Redesigning a helical minibinder against the glycine cleavage H-protein

The target is the glycine cleavage H-protein from Lactobacillaceae, a small protein that carries reaction intermediates between the enzymes of glycine breakdown on a lipoyl group. The sequence used here may be one domain of it.

Target sequence: MDNEMSYFWQEKLANGHTRIGLNDTGRQETGDIAFIDFPDNLKRLQIGQTLLSLESDKTVLELPAPITGELVQINPRLKTHPADLNSSDPAKNWIAEVK

The binder was a helical minibinder, altered by one swap at a time, with each variant compared with the best design so far, called the reference.

Starting design: MSEYQKRYEQLMAMKKLMLRTAKSEEGKRALREALERIREERPSNAEEVIEAMEGFLEVMPEDDREELIRLIREVNDPKKVEQLILQVLDEVEQ

Structure prediction before any mutation:
């Protein structure tokens, strides 16, 4: 179904921003990731709109944003190290920070 | 084997071949030059990508070169080749 909203963890940071990343369910469902892409000129997340697309050994998938907010940053390592999303370490598998 | 698994294996094979040559300073420099040509020329198909990468292909062992060319043609997606080059360069350049 549209269970992709449940693929994310969310964490409110001390500065009031919210960080999102890929949780255990998301990692199991996406498989080993070879390629990640973000929409051009992404400045704001809107719940249900595409946050990223990925290609893996299991699937090609567009993941919708689980929240609405102004984009502070995307994890800068993901374009060149997409396998970081496969890590169980939240310092690696985080995707975006919003305010 | 699914279509997704096959494509994944093709992408990983290309990356592995490029990494083997890019670990040397000569290979790394040639791969950077290939990236610069790709970004300037904006190839739209496999043959144009292969042409932009000719300097890197020349420094590869012959068997690796032939296999990389075959994979580039099979995938036929210049943007994916460019992104794999970025992944390779990031791995070898710290």
């Amino acid at each position: 179904m549209d269970n992709e909203m449940s693929y994310f963890w969310q964490e409110k940071l001390a500065n009031g921003h919210t960080r999102i990343g890929l949780n255990d369910t998301g990692r199991q469902e996406t498989g080993d990731i070879a390629f990640i892409d973000f929409p051009d000129n992404l400045k704001r997340l809107q719940i249900g709109q595409t946050l990223l697309s990925l290609e893996s050994d299991k699937t090609v998938l567009e993941l919708p944003a689980p929240i609405t907010g102004e984009l502070v940053q995307i994890n800068p390592r993901l374009k060149t190290h997409p396998a970081d999303l496969n890590s169980s370490d939240p310092a690696k598998n985080w995707i975006a920070e919003v305010k | 084997m699914s279509e997704y698994q096959k494509r994944y294996e093709q992408l990983m094979a290309m990356k592995k071949l490029m990494l083997r040559t890019a670990k040397s300073e000569e290979g790394k420099r040639a791969l950077r030059e290939a990236l610069e040509r790709i970004r300037e020329e904006r190839p739209s198909n496999a043959e144009e990508v292969i042409e932009a990468m000719e300097g890197f292909l020349e420094v590869m062992p012959e068997d690796d070169r032939e296999e990389l060319i075959r994979l580039i043609r099979e995938v036929n997606d210049p943007k994916k080749v460019e992104q794999l080059i970025l992944q390779v360069l990031d791995e070898v350049e710290q």

Both the structures and the verdicts on binding came from a computer model judging predicted complexes; nothing was measured in the laboratory.

In the starting pose, the binder met the target with its first and fifth helices. On helix 1, Tyr4 lay against the target's Lys58, Thr59 and Val60, while the backbone of Gln5 hydrogen-bonded to the backbone of target Asp57. Tyr8 sat among target residues Asp32, Ala34, Ser56 and Asp57, and Met12 touched Ala34. On helix 5, Lys80 and Gln83 covered the target's Phe35, with Lys80 also forming a salt bridge to Glu55. Farther along, Gln87 rested on Thr80 and Pro82 and hydrogen-bonded to the backbone of Ala34, and Asp90 contacted Thr80 and His81, with a hydrogen bond to the histidine. The target surface was therefore mixed: a greasy patch around Phe35, Ile36 and Pro82, bordered by acidic residues on one side and by His81 on the other.

The first variant carried Y4P, near the start of helix 1. It was predicted to improve binding, and it became the reference. Tyr4 had lain against target Lys58, Thr59 and Val60; Pro4 kept the first two and lost the valine. Elsewhere, Gln87 gave up its hydrogen bond to the backbone of Ala34, and Asp90 no longer packed against His81. The contacts thinned out, so they do not explain the gain.

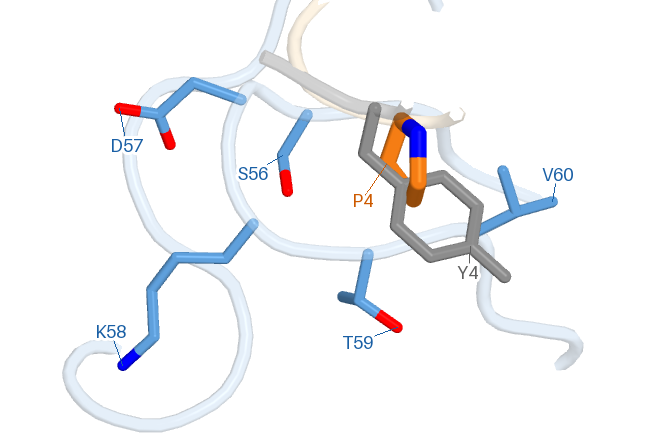
Y4P in close-up, with the old side chain gray, the new one orange, and target residues Ser56, Asp57, Lys58, Thr59 and Val60 blue. The close-ups each come from a single predicted structure, whose polar contacts are dashed; only those that persist from model to model count as bonds in the text.

Next came Y8L, one helical turn further along helix 1. This swap was predicted to be very harmful, and the reference kept its tyrosine. Tyr8 had nestled among target Asp32, Ala34, Ser56 and Asp57, but with leucine the model no longer placed the binder with any confidence. Leucine is greasy but has neither the aromatic ring nor the polar hydroxyl of tyrosine, which probably matters beside such polar neighbors.

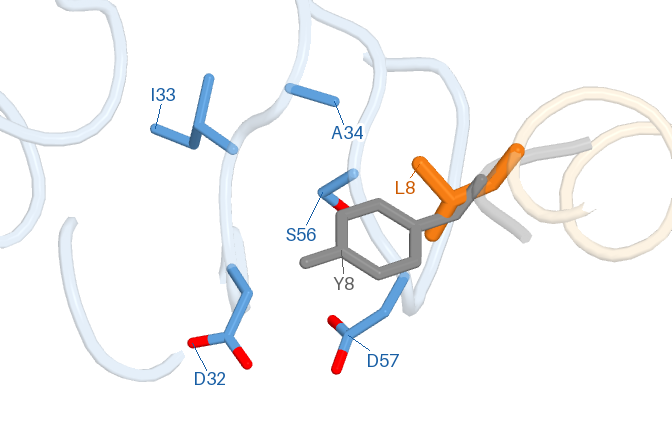
Y8L in close-up, with target residues Asp32, Ile33, Ala34, Ser56 and Asp57.

The variant L86I changed a helix 5 residue that only grazed the target's Thr80. Predicted affinity fell sharply, and the swap was dropped. Once again no trustworthy placement emerged. Leucine and isoleucine are equally greasy and the same size, differing only in where the side chain branches, and so slight a contact with the target cannot account for so large a loss. The shape of this side chain may matter within the binder itself, but that is a guess.

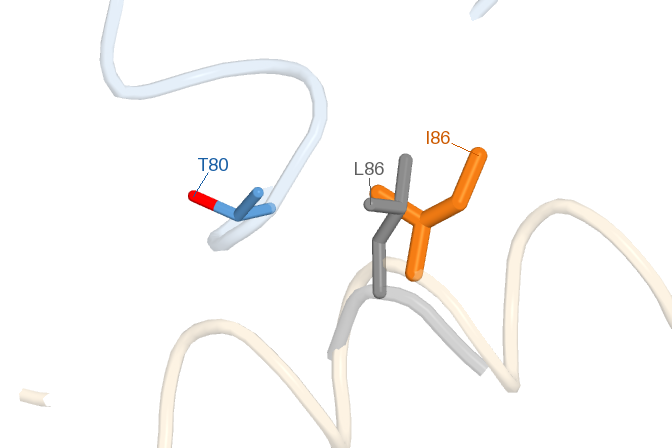
L86I in close-up, with target residue Thr80.

Q83F put an aromatic ring in the middle of helix 5. By the score it was superior to the reference, and it was carried forward. In the reference, Gln83 had packed against the target's Phe35 and Lys79 and hydrogen-bonded to the backbone of Ile36. Phe83 gave up that hydrogen bond but spread over Phe35, Ile36, Lys79 and Pro82. The binder's own Lys79 lost its packing on target Asp37. The likely reason for the gain is that a large, nonpolar ring suits this greasy patch better than a polar amide does.

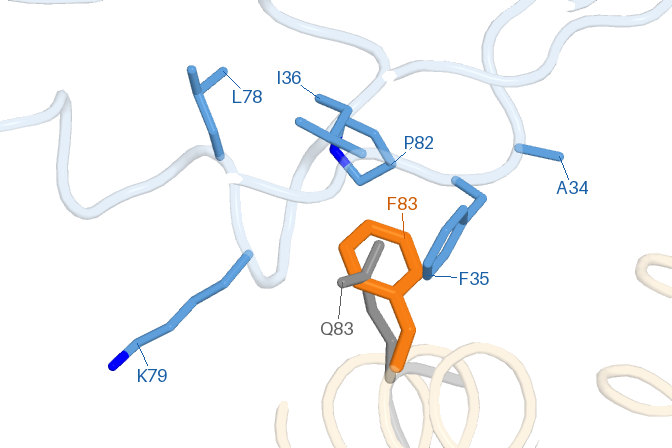
Q83F in close-up, with target residues Ala34, Phe35, Ile36, Leu78, Lys79 and Pro82.

N76G fell in the loop just before helix 5, away from the target. The model favored it, and glycine stayed in the reference. Neither Asn76 nor Gly76 had a steady contact with the target. At a distance, Leu11 began to pack on target Ala34, while binder Lys80 stopped packing on Glu55. These small shifts do not settle why the design improved; glycine's flexibility may have let the loop present helix 5 a little better.

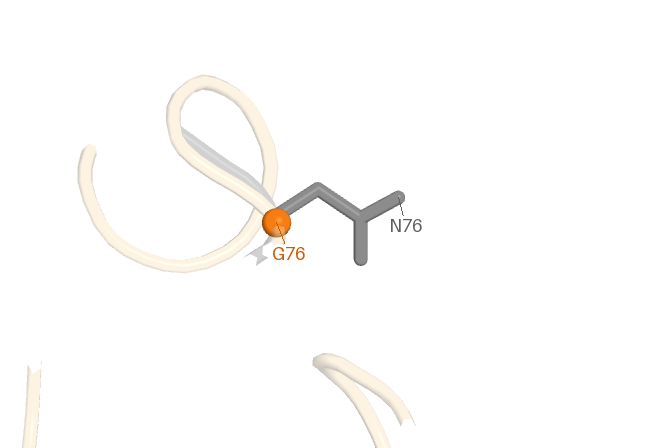
N76G in close-up, with no target residue close enough to be drawn.

K79R exchanged one positively charged side chain for another on helix 5. The predicted effect was neutral, so the reference kept its lysine. Both Lys79 and Arg79 packed on the target's Phe35 and formed a salt bridge with Asp37, and Phe83 picked up a contact with Ala34. With the charge preserved and the partners unchanged, little difference would be expected.

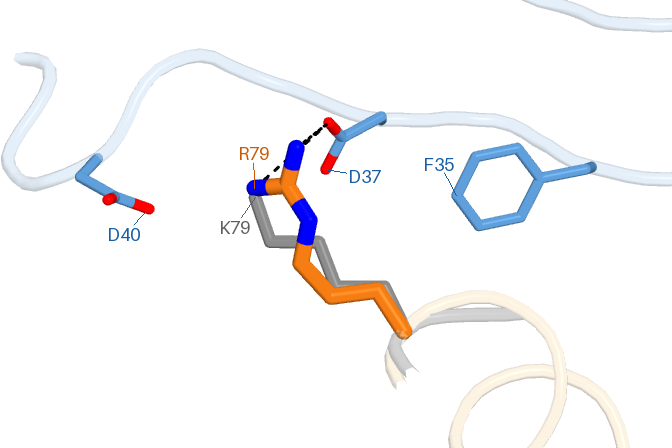
K79R in close-up, with target residues Phe35, Asp37 and Asp40.

With D90K, the charge near the end of helix 5 was reversed. Predicted affinity dropped steeply, and Asp90 was retained. The aspartate had rested on target Thr80 and hydrogen-bonded to His81; with lysine, the confident pose disappeared. Target Arg77 and Lys79 are also close by, so a positive charge here was probably repelled where a negative one had been welcome.

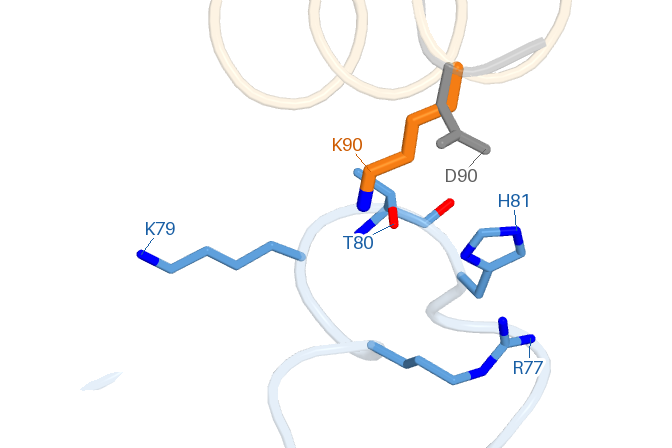
D90K laid onto the earlier design's pose, with target residues Arg77, Lys79, Thr80 and His81.

D90E kept the negative charge at that position but lengthened the side chain. It was predicted to be harmless, no better and no worse than the reference, which was left as it stood. Glu90 packed on both Thr80 and His81, whereas Asp90 had packed on Thr80 and hydrogen-bonded to His81. Phe83 also gained contact with Ala34. The hydrogen bond was lost without a predicted penalty, which suggests that the acidic charge counts for more than that one bond.

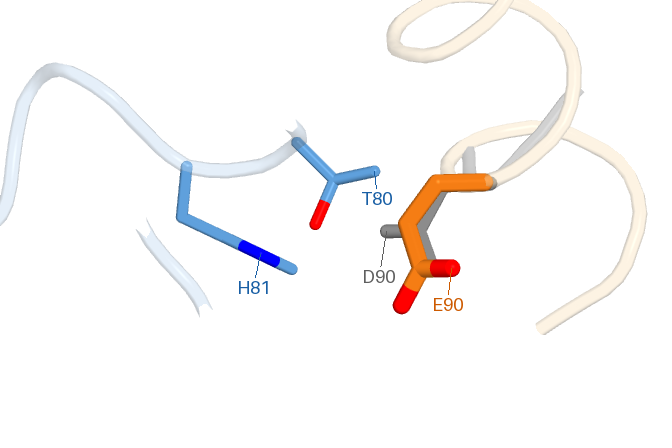
D90E in close-up, with target residues Thr80 and His81.

F83Y returned to the greasy patch, adding a hydroxyl to the ring of Phe83. It was predicted to impair binding severely, and phenylalanine stayed. Tyr83 still touched target Phe35 and Lys79, and it gained hydrogen bonds to Asp37 and Lys79, but it lost Ile36 and Pro82. Around it, binder Lys79 packed on Asp37 again, and Asp90 shifted its packing from Thr80 to His81. The new hydrogen bonds evidently did not make up for the change; a polar group probably fits poorly where the surroundings are mostly nonpolar.

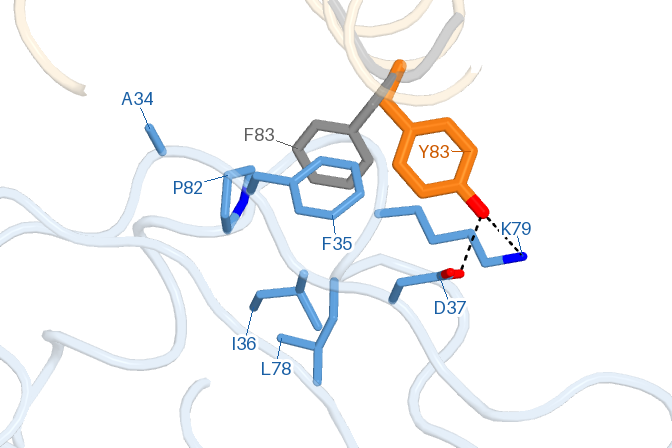
F83Y in close-up, with target residues Ala34, Phe35, Ile36, Asp37, Leu78, Lys79 and Pro82.

On helix 1, M12Y replaced a slender side chain with a bulky aromatic one. The result was inferior by the score, though not among the steepest losses, and Met12 remained. Methionine had packed on target Ala34; Tyr12 had no steady contact, and neighboring Leu11 lost its hold on the same alanine. Tyrosine may simply have been too large for the space beside so small a residue.

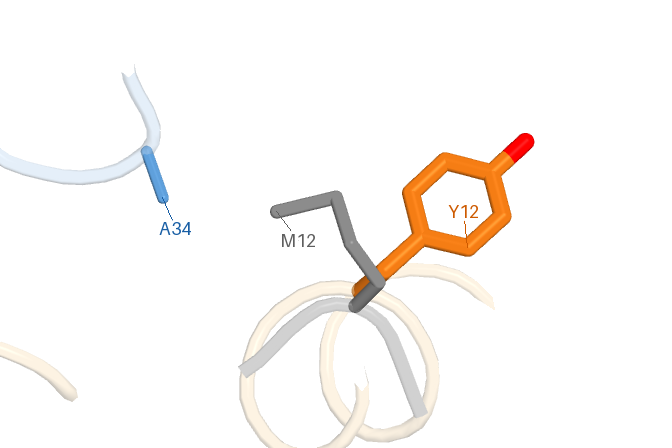
M12Y in close-up, with target residue Ala34.

F83L kept position 83 greasy but took away the ring. Binding was predicted to suffer badly, and the swap was rejected. Phe83 had covered Phe35, Ile36, Lys79 and Pro82 of the target, while Leu83 held only Phe35. Some contacts appeared in exchange: Leu11 moved from Ala34 to Phe35, Leu84 also reached Phe35, and Gln87 hydrogen-bonded to the backbone of Ala34. Binder Lys79, however, came away from Phe35. Leucine is smaller and not aromatic, so it probably could not cover the patch as phenylalanine did.

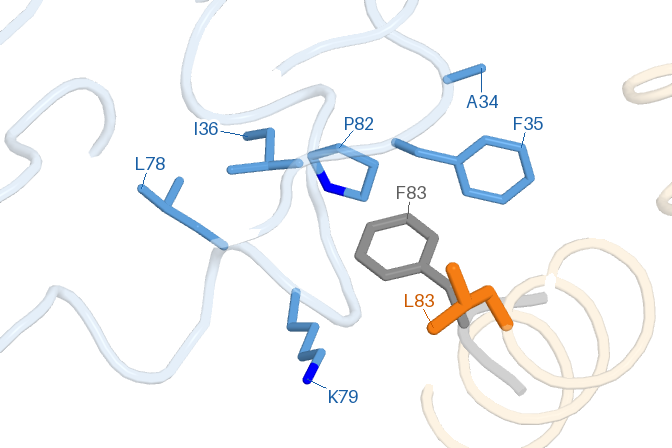
F83L in close-up, with target residues Ala34, Phe35, Ile36, Leu78, Lys79 and Pro82.

L11M exchanged one greasy side chain for a longer, more flexible one on helix 1. This was predicted to be helpful, and Met11 entered the reference. Leucine and methionine both packed on target Ala34, while neighboring Met12 lost its contact there. The listed contacts therefore do not show where the advantage came from; methionine's flexibility may have eased the fit.

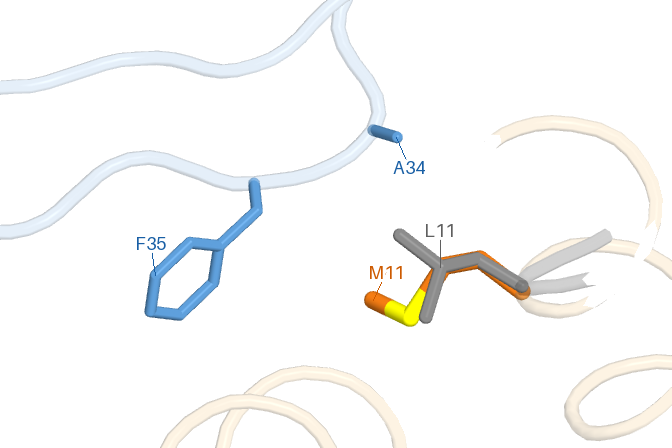
L11M in close-up, with target residues Ala34 and Phe35.

K79R was then tried again, now in the background containing Met11. As before, the model saw no real difference, and lysine was kept. In this reference, Lys79 packed on Phe35 and formed salt bridges with both Asp37 and Asp40 of the target; Arg79 kept Phe35 and Asp37 but lost Asp40. Either positive side chain seems able to satisfy this acidic edge, and the link to Asp40 looks dispensable.

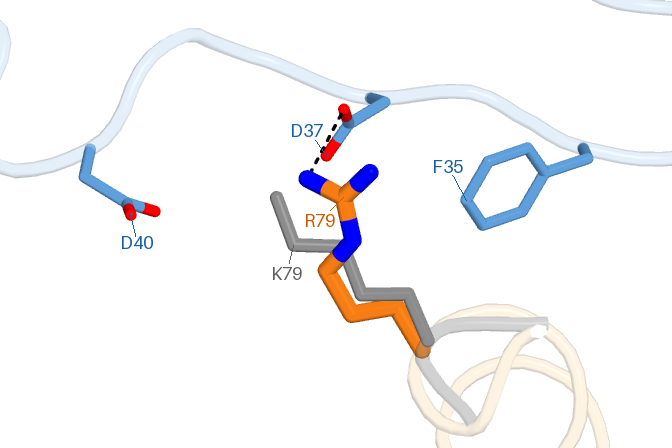
K79R in the Met11 background, with target residues Phe35, Asp37 and Asp40.

R7H altered a helix 1 residue that made only marginal contact with target Glu55. Predicted affinity hardly moved, and Arg7 stayed. His7 packed on Glu55 and hydrogen-bonded to it, but Tyr8 let go of Ser56 and turned to Ile33. The new contact with Glu55 may have been offset by that disturbance to Tyr8.

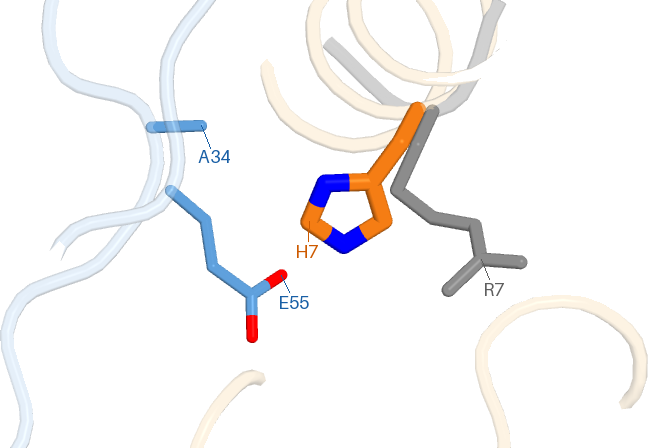
R7H in close-up, with target residues Ala34 and Glu55.

D90L removed the charge from position 90 altogether. It was predicted to be strongly harmful, and the aspartate was kept. Leu90 still packed on target Thr80 but lost the hydrogen bond to His81. Alongside the earlier swaps here, this suggests that a negative charge is what the site rewards, since glutamate was tolerated while lysine and leucine were not.

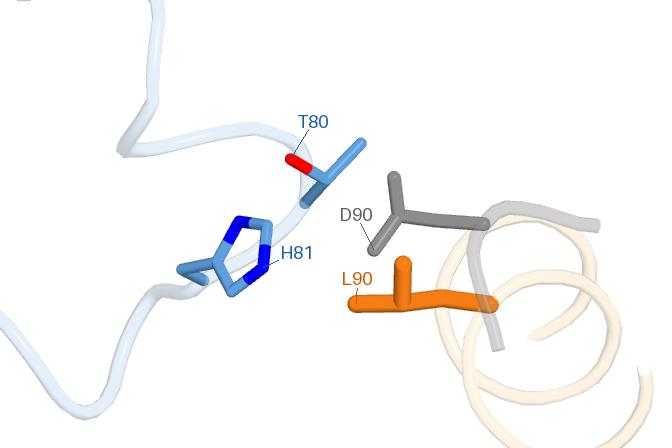
D90L in close-up, with target residues Thr80 and His81.

Q5M changed a side chain whose backbone was already bonded to the target. The model rated it level with the reference, so glutamine remained. The backbone hydrogen bond to the backbone of Asp57 survived, Met5 added packing on Asp57, and Met12 regained Ala34. A greasy side chain probably gains little by resting on a charged aspartate, and the bond that persisted does not depend on the side chain's identity.

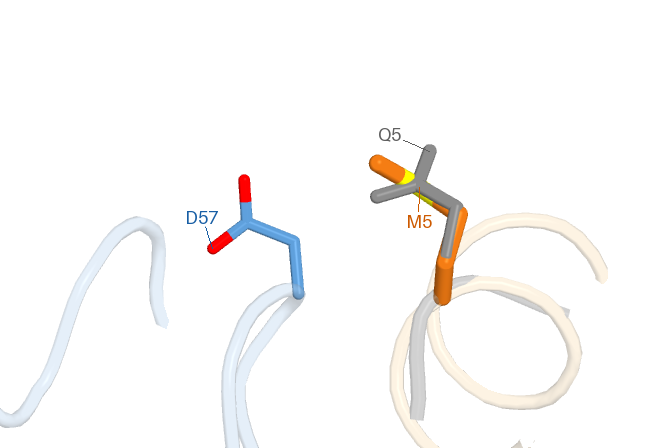
Q5M in close-up, with target residue Asp57.

M11V tested a shorter, branched side chain at position 11. Predicted affinity fell heavily, and Met11 was retained. Both residues packed on the target's Ala34, so the contacts alone do not explain the drop. Valine's shorter reach is one possible cause.

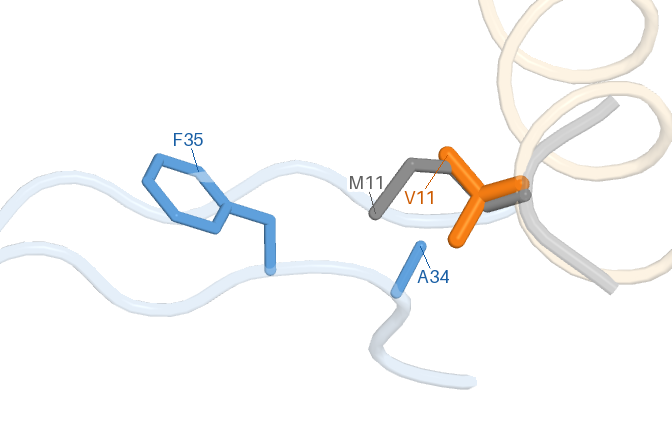
M11V in close-up, with target residues Ala34 and Phe35.

The best design overall was thus the one combining Y4P, Q83F, N76G and L11M, and it was predicted to bind far better than the starting design.

Best design: MSEPQKRYEQMMAMKKLMLRTAKSEEGKRALREALERIREERPSNAEEVIEAMEGFLEVMPEDDREELIRLIREVGDPKKVEFLILQVLDEVEQ

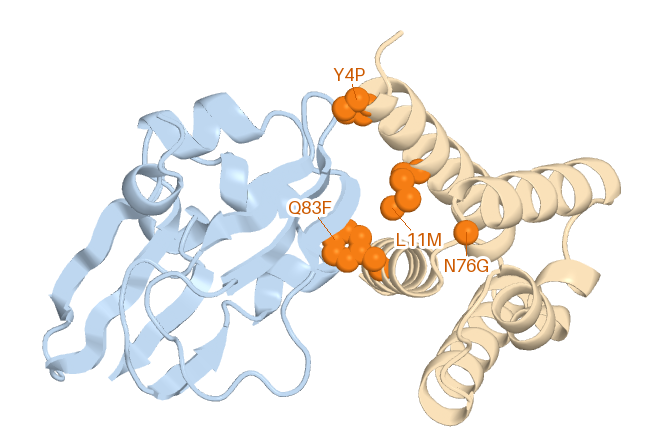
The whole final complex, with the target pale blue, the binder pale orange, and the side chains that differ from the start shown as orange spheres.

What the predictions favor against this target is a two-helix grip with a distinct job at each position. At the center, position 83 wants a phenylalanine over Phe35, Ile36, Lys79 and Pro82 of the target; glutamine, tyrosine and leucine all scored lower, so both the ring and its lack of a polar group appear to matter. Beside it, position 79 wants a positive charge facing Asp37, and lysine and arginine serve equally well. Position 90 wants an acid near His81, of either length, and a positive or greasy residue there should be avoided.

On helix 1, tyrosine is favored over leucine at position 8, among Asp32, Ala34, Ser56 and Asp57. Next to the small Ala34, methionine is favored at position 11 over leucine and especially over valine, and at position 12 over the bulky tyrosine. Positions 5 and 7 look forgiving, at least to the single swap tried at each. Lys80, with its salt bridge to Glu55, and Gln87, resting on Thr80 and Pro82, held their places in the best design but were never varied, so their importance is untested.

Some preferences are less well understood. Proline at position 4, glycine at 76 and leucine at 86 were each favored over the one alternative tried, yet contacts with the target do not say why. They are a reminder that a residue with little or no contact can still matter, and that adding a hydrogen bond, as tyrosine did at position 83, is no guarantee of a better predicted binder.